Client: My starting design is a nanobody against a BlaI/MecI/CopY family transcriptional regulator from Candidatus Bathyarchaeota.

Target: MSTSIQTLTQTKVKVLQPSEPTGRKEEYPTLSLPPNASCPDVIVELLKTDWGRKAPRTLNEIMEAMKLNALHYPKGTVSGRLADMTKKGVLRRIQTERGYGYILIKP

Nanobody: QVQLQESGGGLVQPGGSLRLSCAASGSSIRNVYIGWYRQAPGKQREPVAISLPSGSTNYAEPVKGRFTISRDNAQNKVYLQMNSLKPEDTAVYYCWLYNSRLYEESWGQGTQVTVSS

The predicted pose of the binder on its target:
Amino acid sequence: MSTSIQTLTQTKVKVLQPSEPTGRKEEYPTLSLPPNASCPDVIVELLKTDWGRKAPRTLNEIMEAMKLNALHYPKGTVSGRLADMTKKGVLRRIQTERGYGYILIKP
Amino acid sequence: QVQLQESGGGLVQPGGSLRLSCAASGSSIRNVYIGWYRQAPGKQREPVAISLPSGSTNYAEPVKGRFTISRDNAQNKVYLQMNSLKPEDTAVYYCWLYNSRLYEESWGQGTQVTVSS
């Protein structure tokens, strides 16, 4: 089985197994950031992708996107940053069927 | 710059229905966030129903099953059908458009909905 959707920095892929075997391709985004990137910067870069622009993305989806890009932050850190960025007007929180999702308003 | 014009608000009894319309001009509503927020007296503006760029829809919990958002891309309009209205739905309803490619928000001036005996 070909598993190597391997791309470089611009869309560098840390390829992964699709977490579900559906016909939905998806398609978590690929980021190219240094390993010491700050959590808020990663959130912004994820939400600037087509993936982040098309729908509000929940904490769990953002965490999965981070994991798939080999970027790891404690869940409490990510949720705290999302709340802070929402308070500052950088993000907007929107209720979805999957829970609260976030969209980037001011990059 | 997108301009948004709401219409269809008014006074209605509990249990009644209203249909709000929002006409957009200056840009297409295809592939943008477009929908409705509301603000009741003394409260913060809150999302009600939003049509996503993908075409999927999100509803606030208190309105699920009662309100339906729809688009008319040919006429560049979005609608909110509000059924089974309750006094707590009383608010100014604002049309909201967000173009996430350009990071540009637009708001209408609002239309009053009052649900009262």

How does it sit?

Consultant: The structures and outcomes here are computed, not measured, so real binding may differ. The binder's Y33, L52, P53 and S100 gather around target residues R53 to P56, where a helix runs into a loop. Its W96, Y98 and Y103, in CDR3, cover the target's hydrophobic stretch from I103 to P107, while its E105 forms a salt bridge with target R92.

Client: For the first round, rate Y33D as positive, negative or null for affinity.

Consultant: Strongly negative, by prediction. In CDR1, Y33 hydrogen-bonds to the backbone of target R53 and A55 and rests against A55, P56 and I103. Aspartate probably lacks the reach and surface to replace it, and no reliable pose emerges.

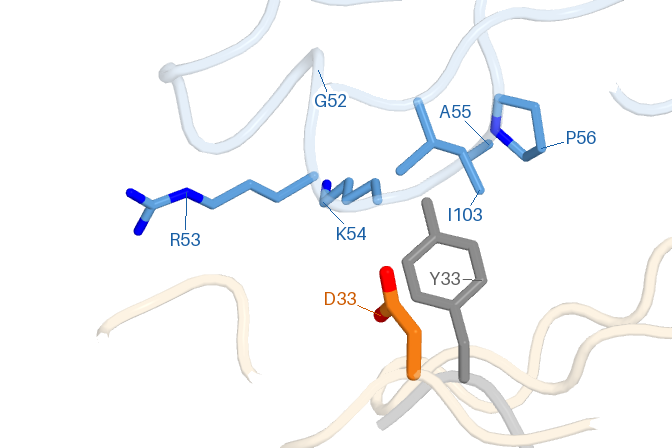
Y33D beside target R53, A55, P56 and I103, with the old side chain gray, the new one orange and target residues blue. Only one of the repeated predictions is pictured each time, with dashes for its possible hydrogen bonds; the discussion ignores those that don't recur across predictions.

Client: Would Y33K with P53Y and S100F be a gain or a loss?

Consultant: A large predicted loss, with no convincing placement. Besides replacing Y33, this alters P53, which touches target K54, and S100, which hydrogen-bonds to target R53's backbone. No single substitution can be blamed.

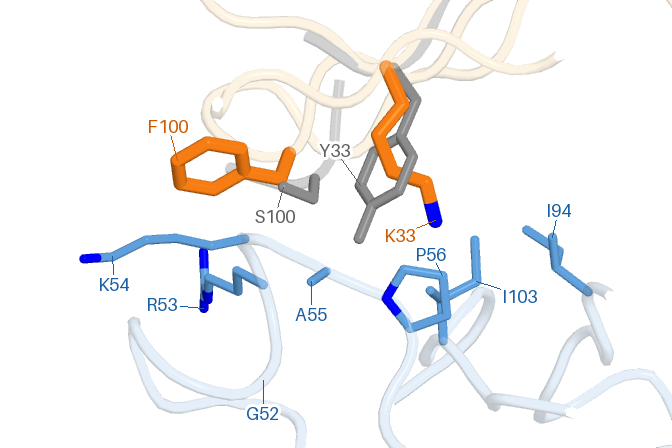
Y33K and S100F near target R53, K54, P56 and I103.

Client: Does Y103F make it a weaker binder?

Consultant: Stronger, in fact, as modelled, and it becomes the baseline. Losing the hydroxyl costs a hydrogen bond to target R53, but the ring still lies against R53, L104 and P107 and adds K48. Packing seems to matter more here. Elsewhere, binder N58 and E61 gain hydrogen bonds to target Q95.

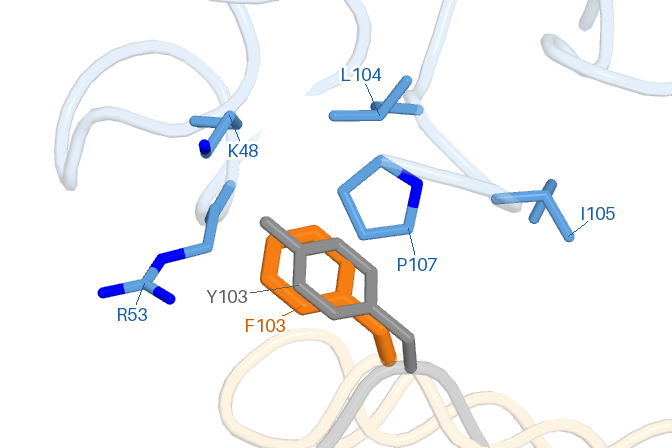
Y103F among target K48, R53, L104 and P107.

Client: Is binding impaired by Y98S, S100W and R101L together?

Consultant: Yes, severely in the prediction, which finds no dependable pose. Y98 covers target I103 and I105, S100 holds target R53, and R101 only grazes it. Losing a ring or crowding the helix could each contribute.

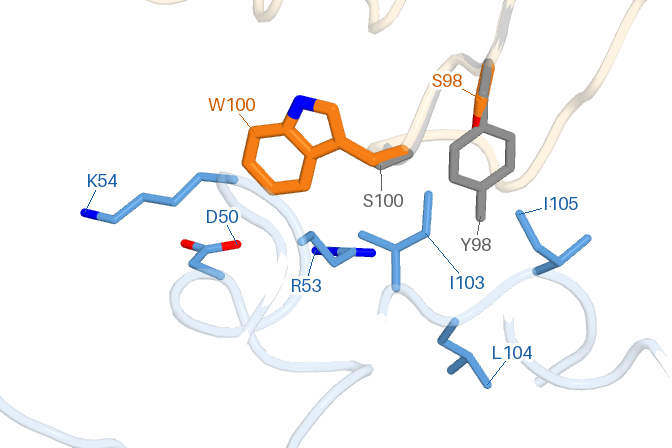
Y98S and S100W near target R53, K54, I103 and I105.

Client: Is R101Y an improvement over the baseline?

Consultant: No, it's predicted to be on par, and isn't kept. Where arginine only brushes target R53, tyrosine packs and hydrogen-bonds with both D50 and R53. Binder N58 and E61 lose backbone hydrogen bonds with target Q95, perhaps offsetting that.

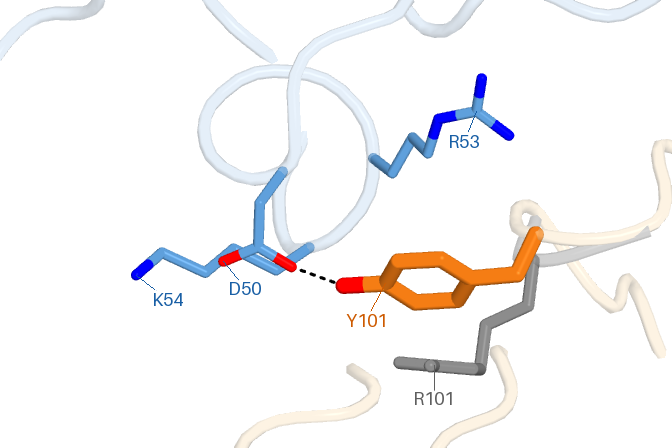
R101Y beside target D50, R53 and K54.

Client: How would you rate N58L for affinity?

Consultant: Positive, as computed, so it joins the baseline. This CDR2 asparagine touches target I94 and T96 and hydrogen-bonds to Q95's backbone. Leucine instead sits against P56 and T96, whose carbon-rich surfaces plausibly suit it, although binder E61 also loses its bonds to target Q95.

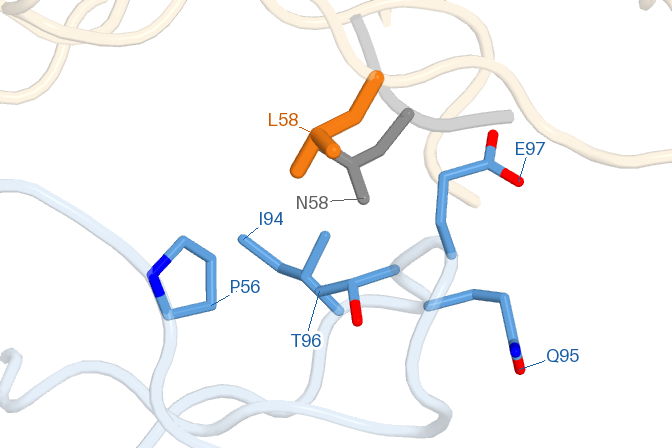
N58L near target P56, I94, Q95 and T96.

Client: Would Y98F be a gain or a loss?

Consultant: A large loss is expected, with no trustworthy pose. Tyrosine hydrogen-bonds to the backbone of target L104, which phenylalanine's side chain cannot do. That bond may matter in this particular sequence.

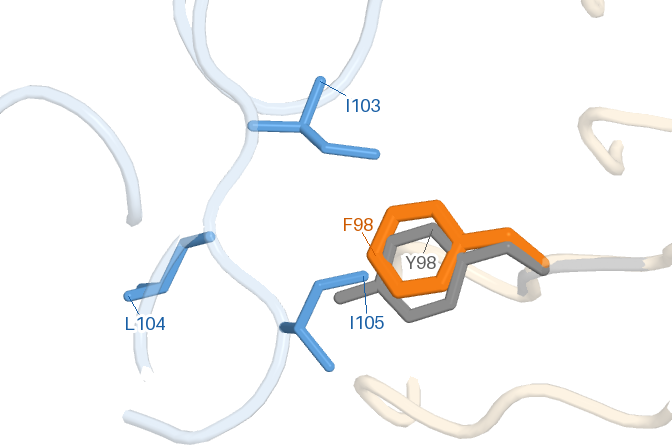
Y98F beside target I103, L104 and I105.

Client: Could you tell me whether S100W alone weakens binding?

Consultant: Yes, it's predicted to be weaker. Tryptophan leans on target R53 and K54 but gives up serine's hydrogen bond to the R53 backbone. Extra bulk apparently doesn't repay that loss.

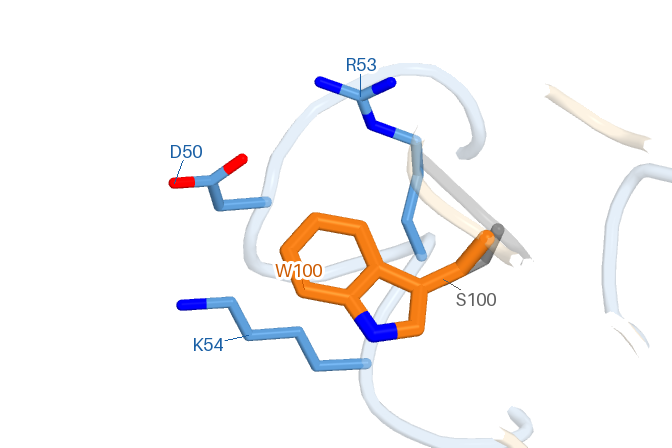
S100W near target D50, R53 and K54.

Client: Is binding impaired by T57A?

Consultant: No, predicted binding is preserved. Neither threonine nor alanine at this CDR2 position keeps in contact with the target, and the baseline stays unchanged.

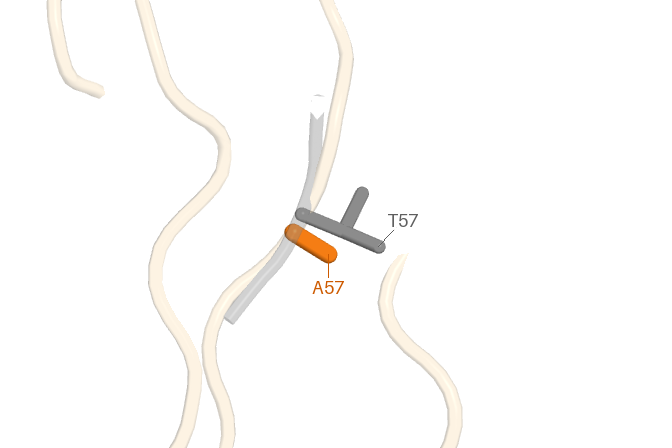
T57A, with no target residue near enough to draw.

Client: Is combining T57A, Y98F and R101Q an improvement?

Consultant: Yes, a predicted improvement, and all three carry forward. A57 makes no lasting contact, F98 covers target I103 and I105 without the bond to L104, and Q101 keeps the backbone hydrogen bond to target R53 that arginine makes in the baseline. These contacts don't explain the gain. Since Y98F alone fares so badly, its effect evidently depends on the surrounding sequence.

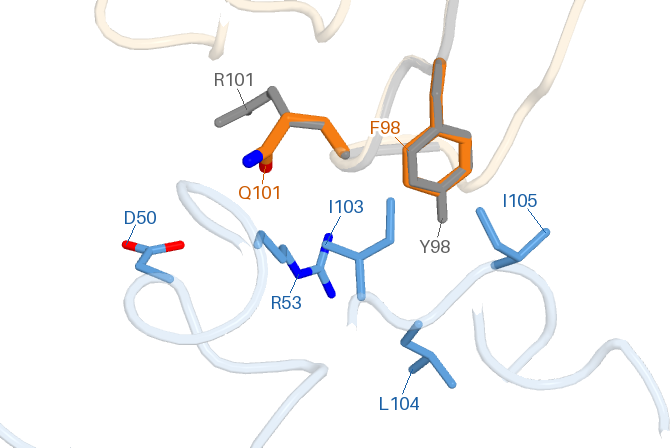
Y98F and R101Q near target R53, I103, L104 and I105.

Client: Rate F98L as positive, negative or null.

Consultant: Negative, by prediction. Leucine keeps target I105 but loses I103, as does binder W96. An aromatic ring seems better able to span both isoleucines.

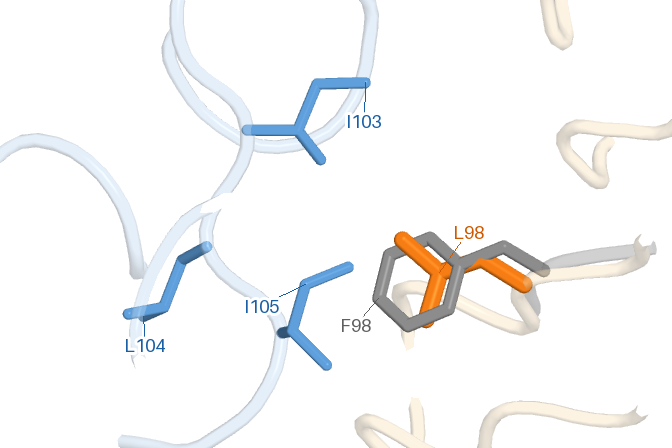
F98L beside target I103, L104 and I105.

Client: Would Y59W, S100I and E105P together be a gain or a loss?

Consultant: A heavy modelled loss, leaving the pose uncertain. The hydroxyl that bonds to target R53 goes, as does the charge that pairs with target R92, and proline may distort CDR3. Binder Y59 has no steady contact, but this round can't separate the effects.

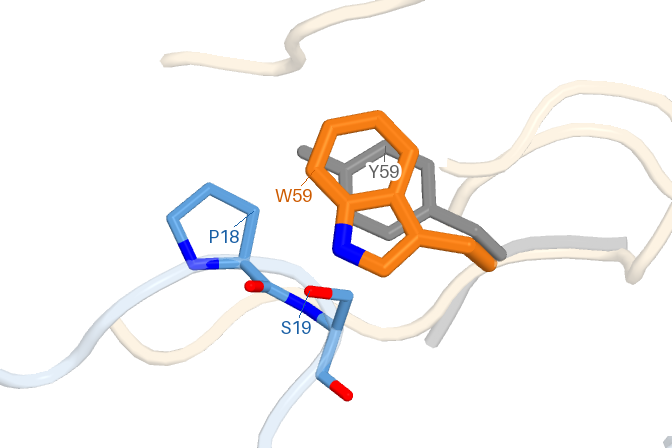
Y59W with target P18 and S19.

Client: Does P53L make the binder weaker?

Consultant: Yes, weaker as computed. Both residues touch target K54, but binder Y33, L58 and W96 lose their packing against target R53, P56 and I103, respectively. Proline's rigidity may help CDR2 seat the wider interface.

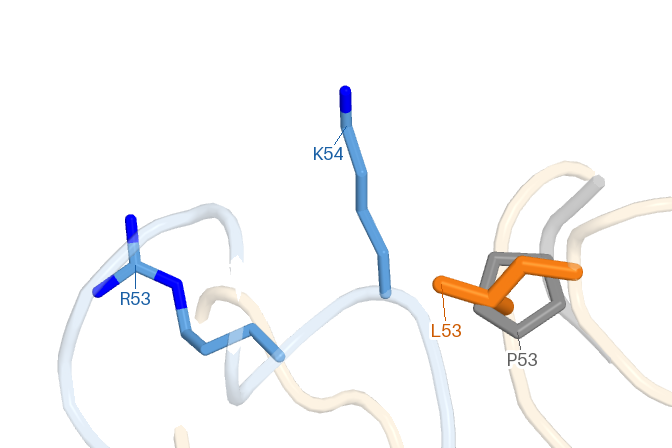
P53L beside target R53 and K54.

Client: Is binding impaired by L52R with F98R and Q101G?

Consultant: Yes, the prediction is far worse, without a credible pose. Charged arginines replace hydrophobic residues lying against target P56, I103 and I105, while glycine may loosen the backbone that bonds to target R53. Any of these could contribute.

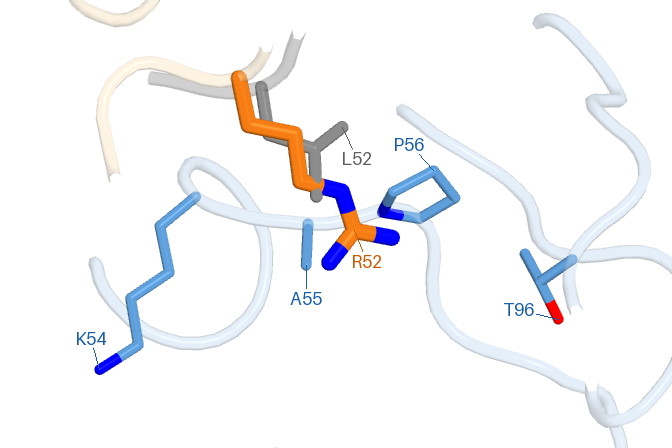
L52R near target K54, A55, P56 and T96.

Client: Is S100D an improvement over the baseline?

Consultant: No, a predicted step backward. Aspartate forms salt bridges with target R53 and K54, but serine's hydrogen bonds with R53 vanish and the binder shifts. Local geometry appears to outweigh complementary charge.

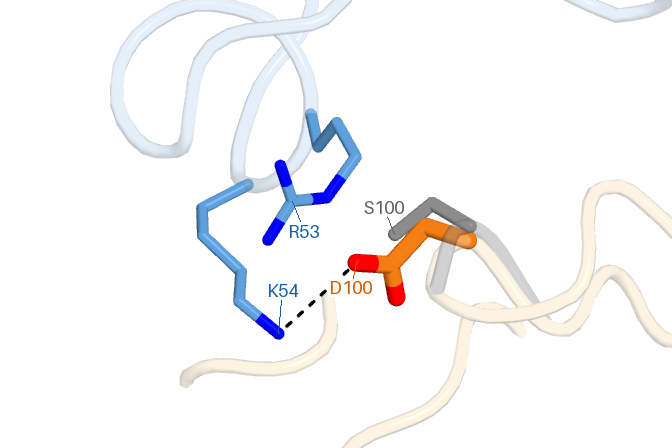
S100D beside target R53 and K54.

Client: How does Y59I rate for affinity?

Consultant: Strongly negative in the prediction, with no reliable placement. Y59 has no persistent target contact, so the interface doesn't explain this. It may support the nanobody's own structure around CDR2.

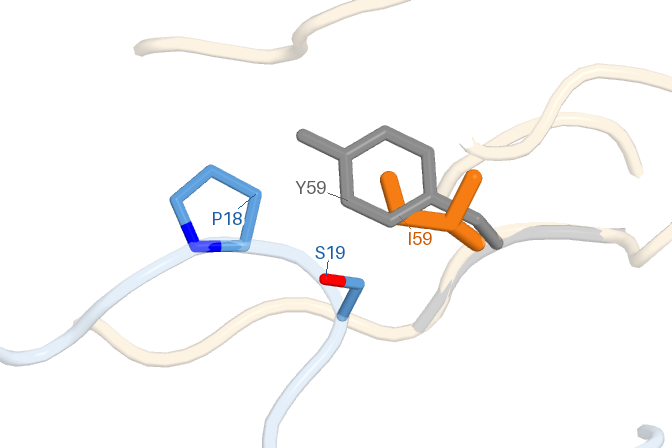
Y59I with target P18 and S19.

Client: Which design comes out best overall?

Consultant: The one carrying T57A, N58L, Y98F, R101Q and Y103F. It is predicted to be far better than the start, with a confidently modelled interface.

Final design: QVQLQESGGGLVQPGGSLRLSCAASGSSIRNVYIGWYRQAPGKQREPVAISLPSGSALYAEPVKGRFTISRDNAQNKVYLQMNSLKPEDTAVYYCWLFNSQLFEESWGQGTQVTVSS

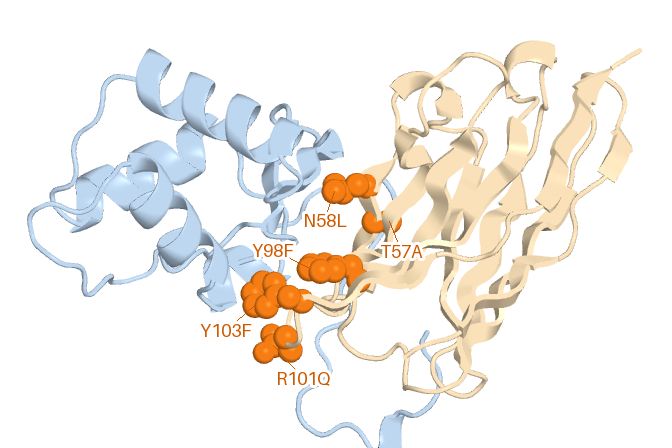
The final complex, with the target pale blue, the binder pale orange and side chains that differ from the start as orange spheres.

Client: So what does this target want from a binder?

Consultant: The predictions favor hydrophobic packing alongside backbone hydrogen bonds. On the binder, that means W96, a ring at 98 and phenylalanine at 103 over the target's I103 to P107 stretch, with leucines at 52 and 58 against target P56. Tyrosine at 33 and a small serine at 100 hold the backbone around target R53. In the final model, binder E105 and K64 add salt bridges to target R92 and E97, though neither is tested alone.

The predictions also favor keeping the binder's P53 and Y59, and avoiding charge at 33, bulk or aspartate at 100, and nonaromatic residues at 98. Phenylalanine at 98 is favored only in the company of T57A and R101Q, so carry those substitutions together.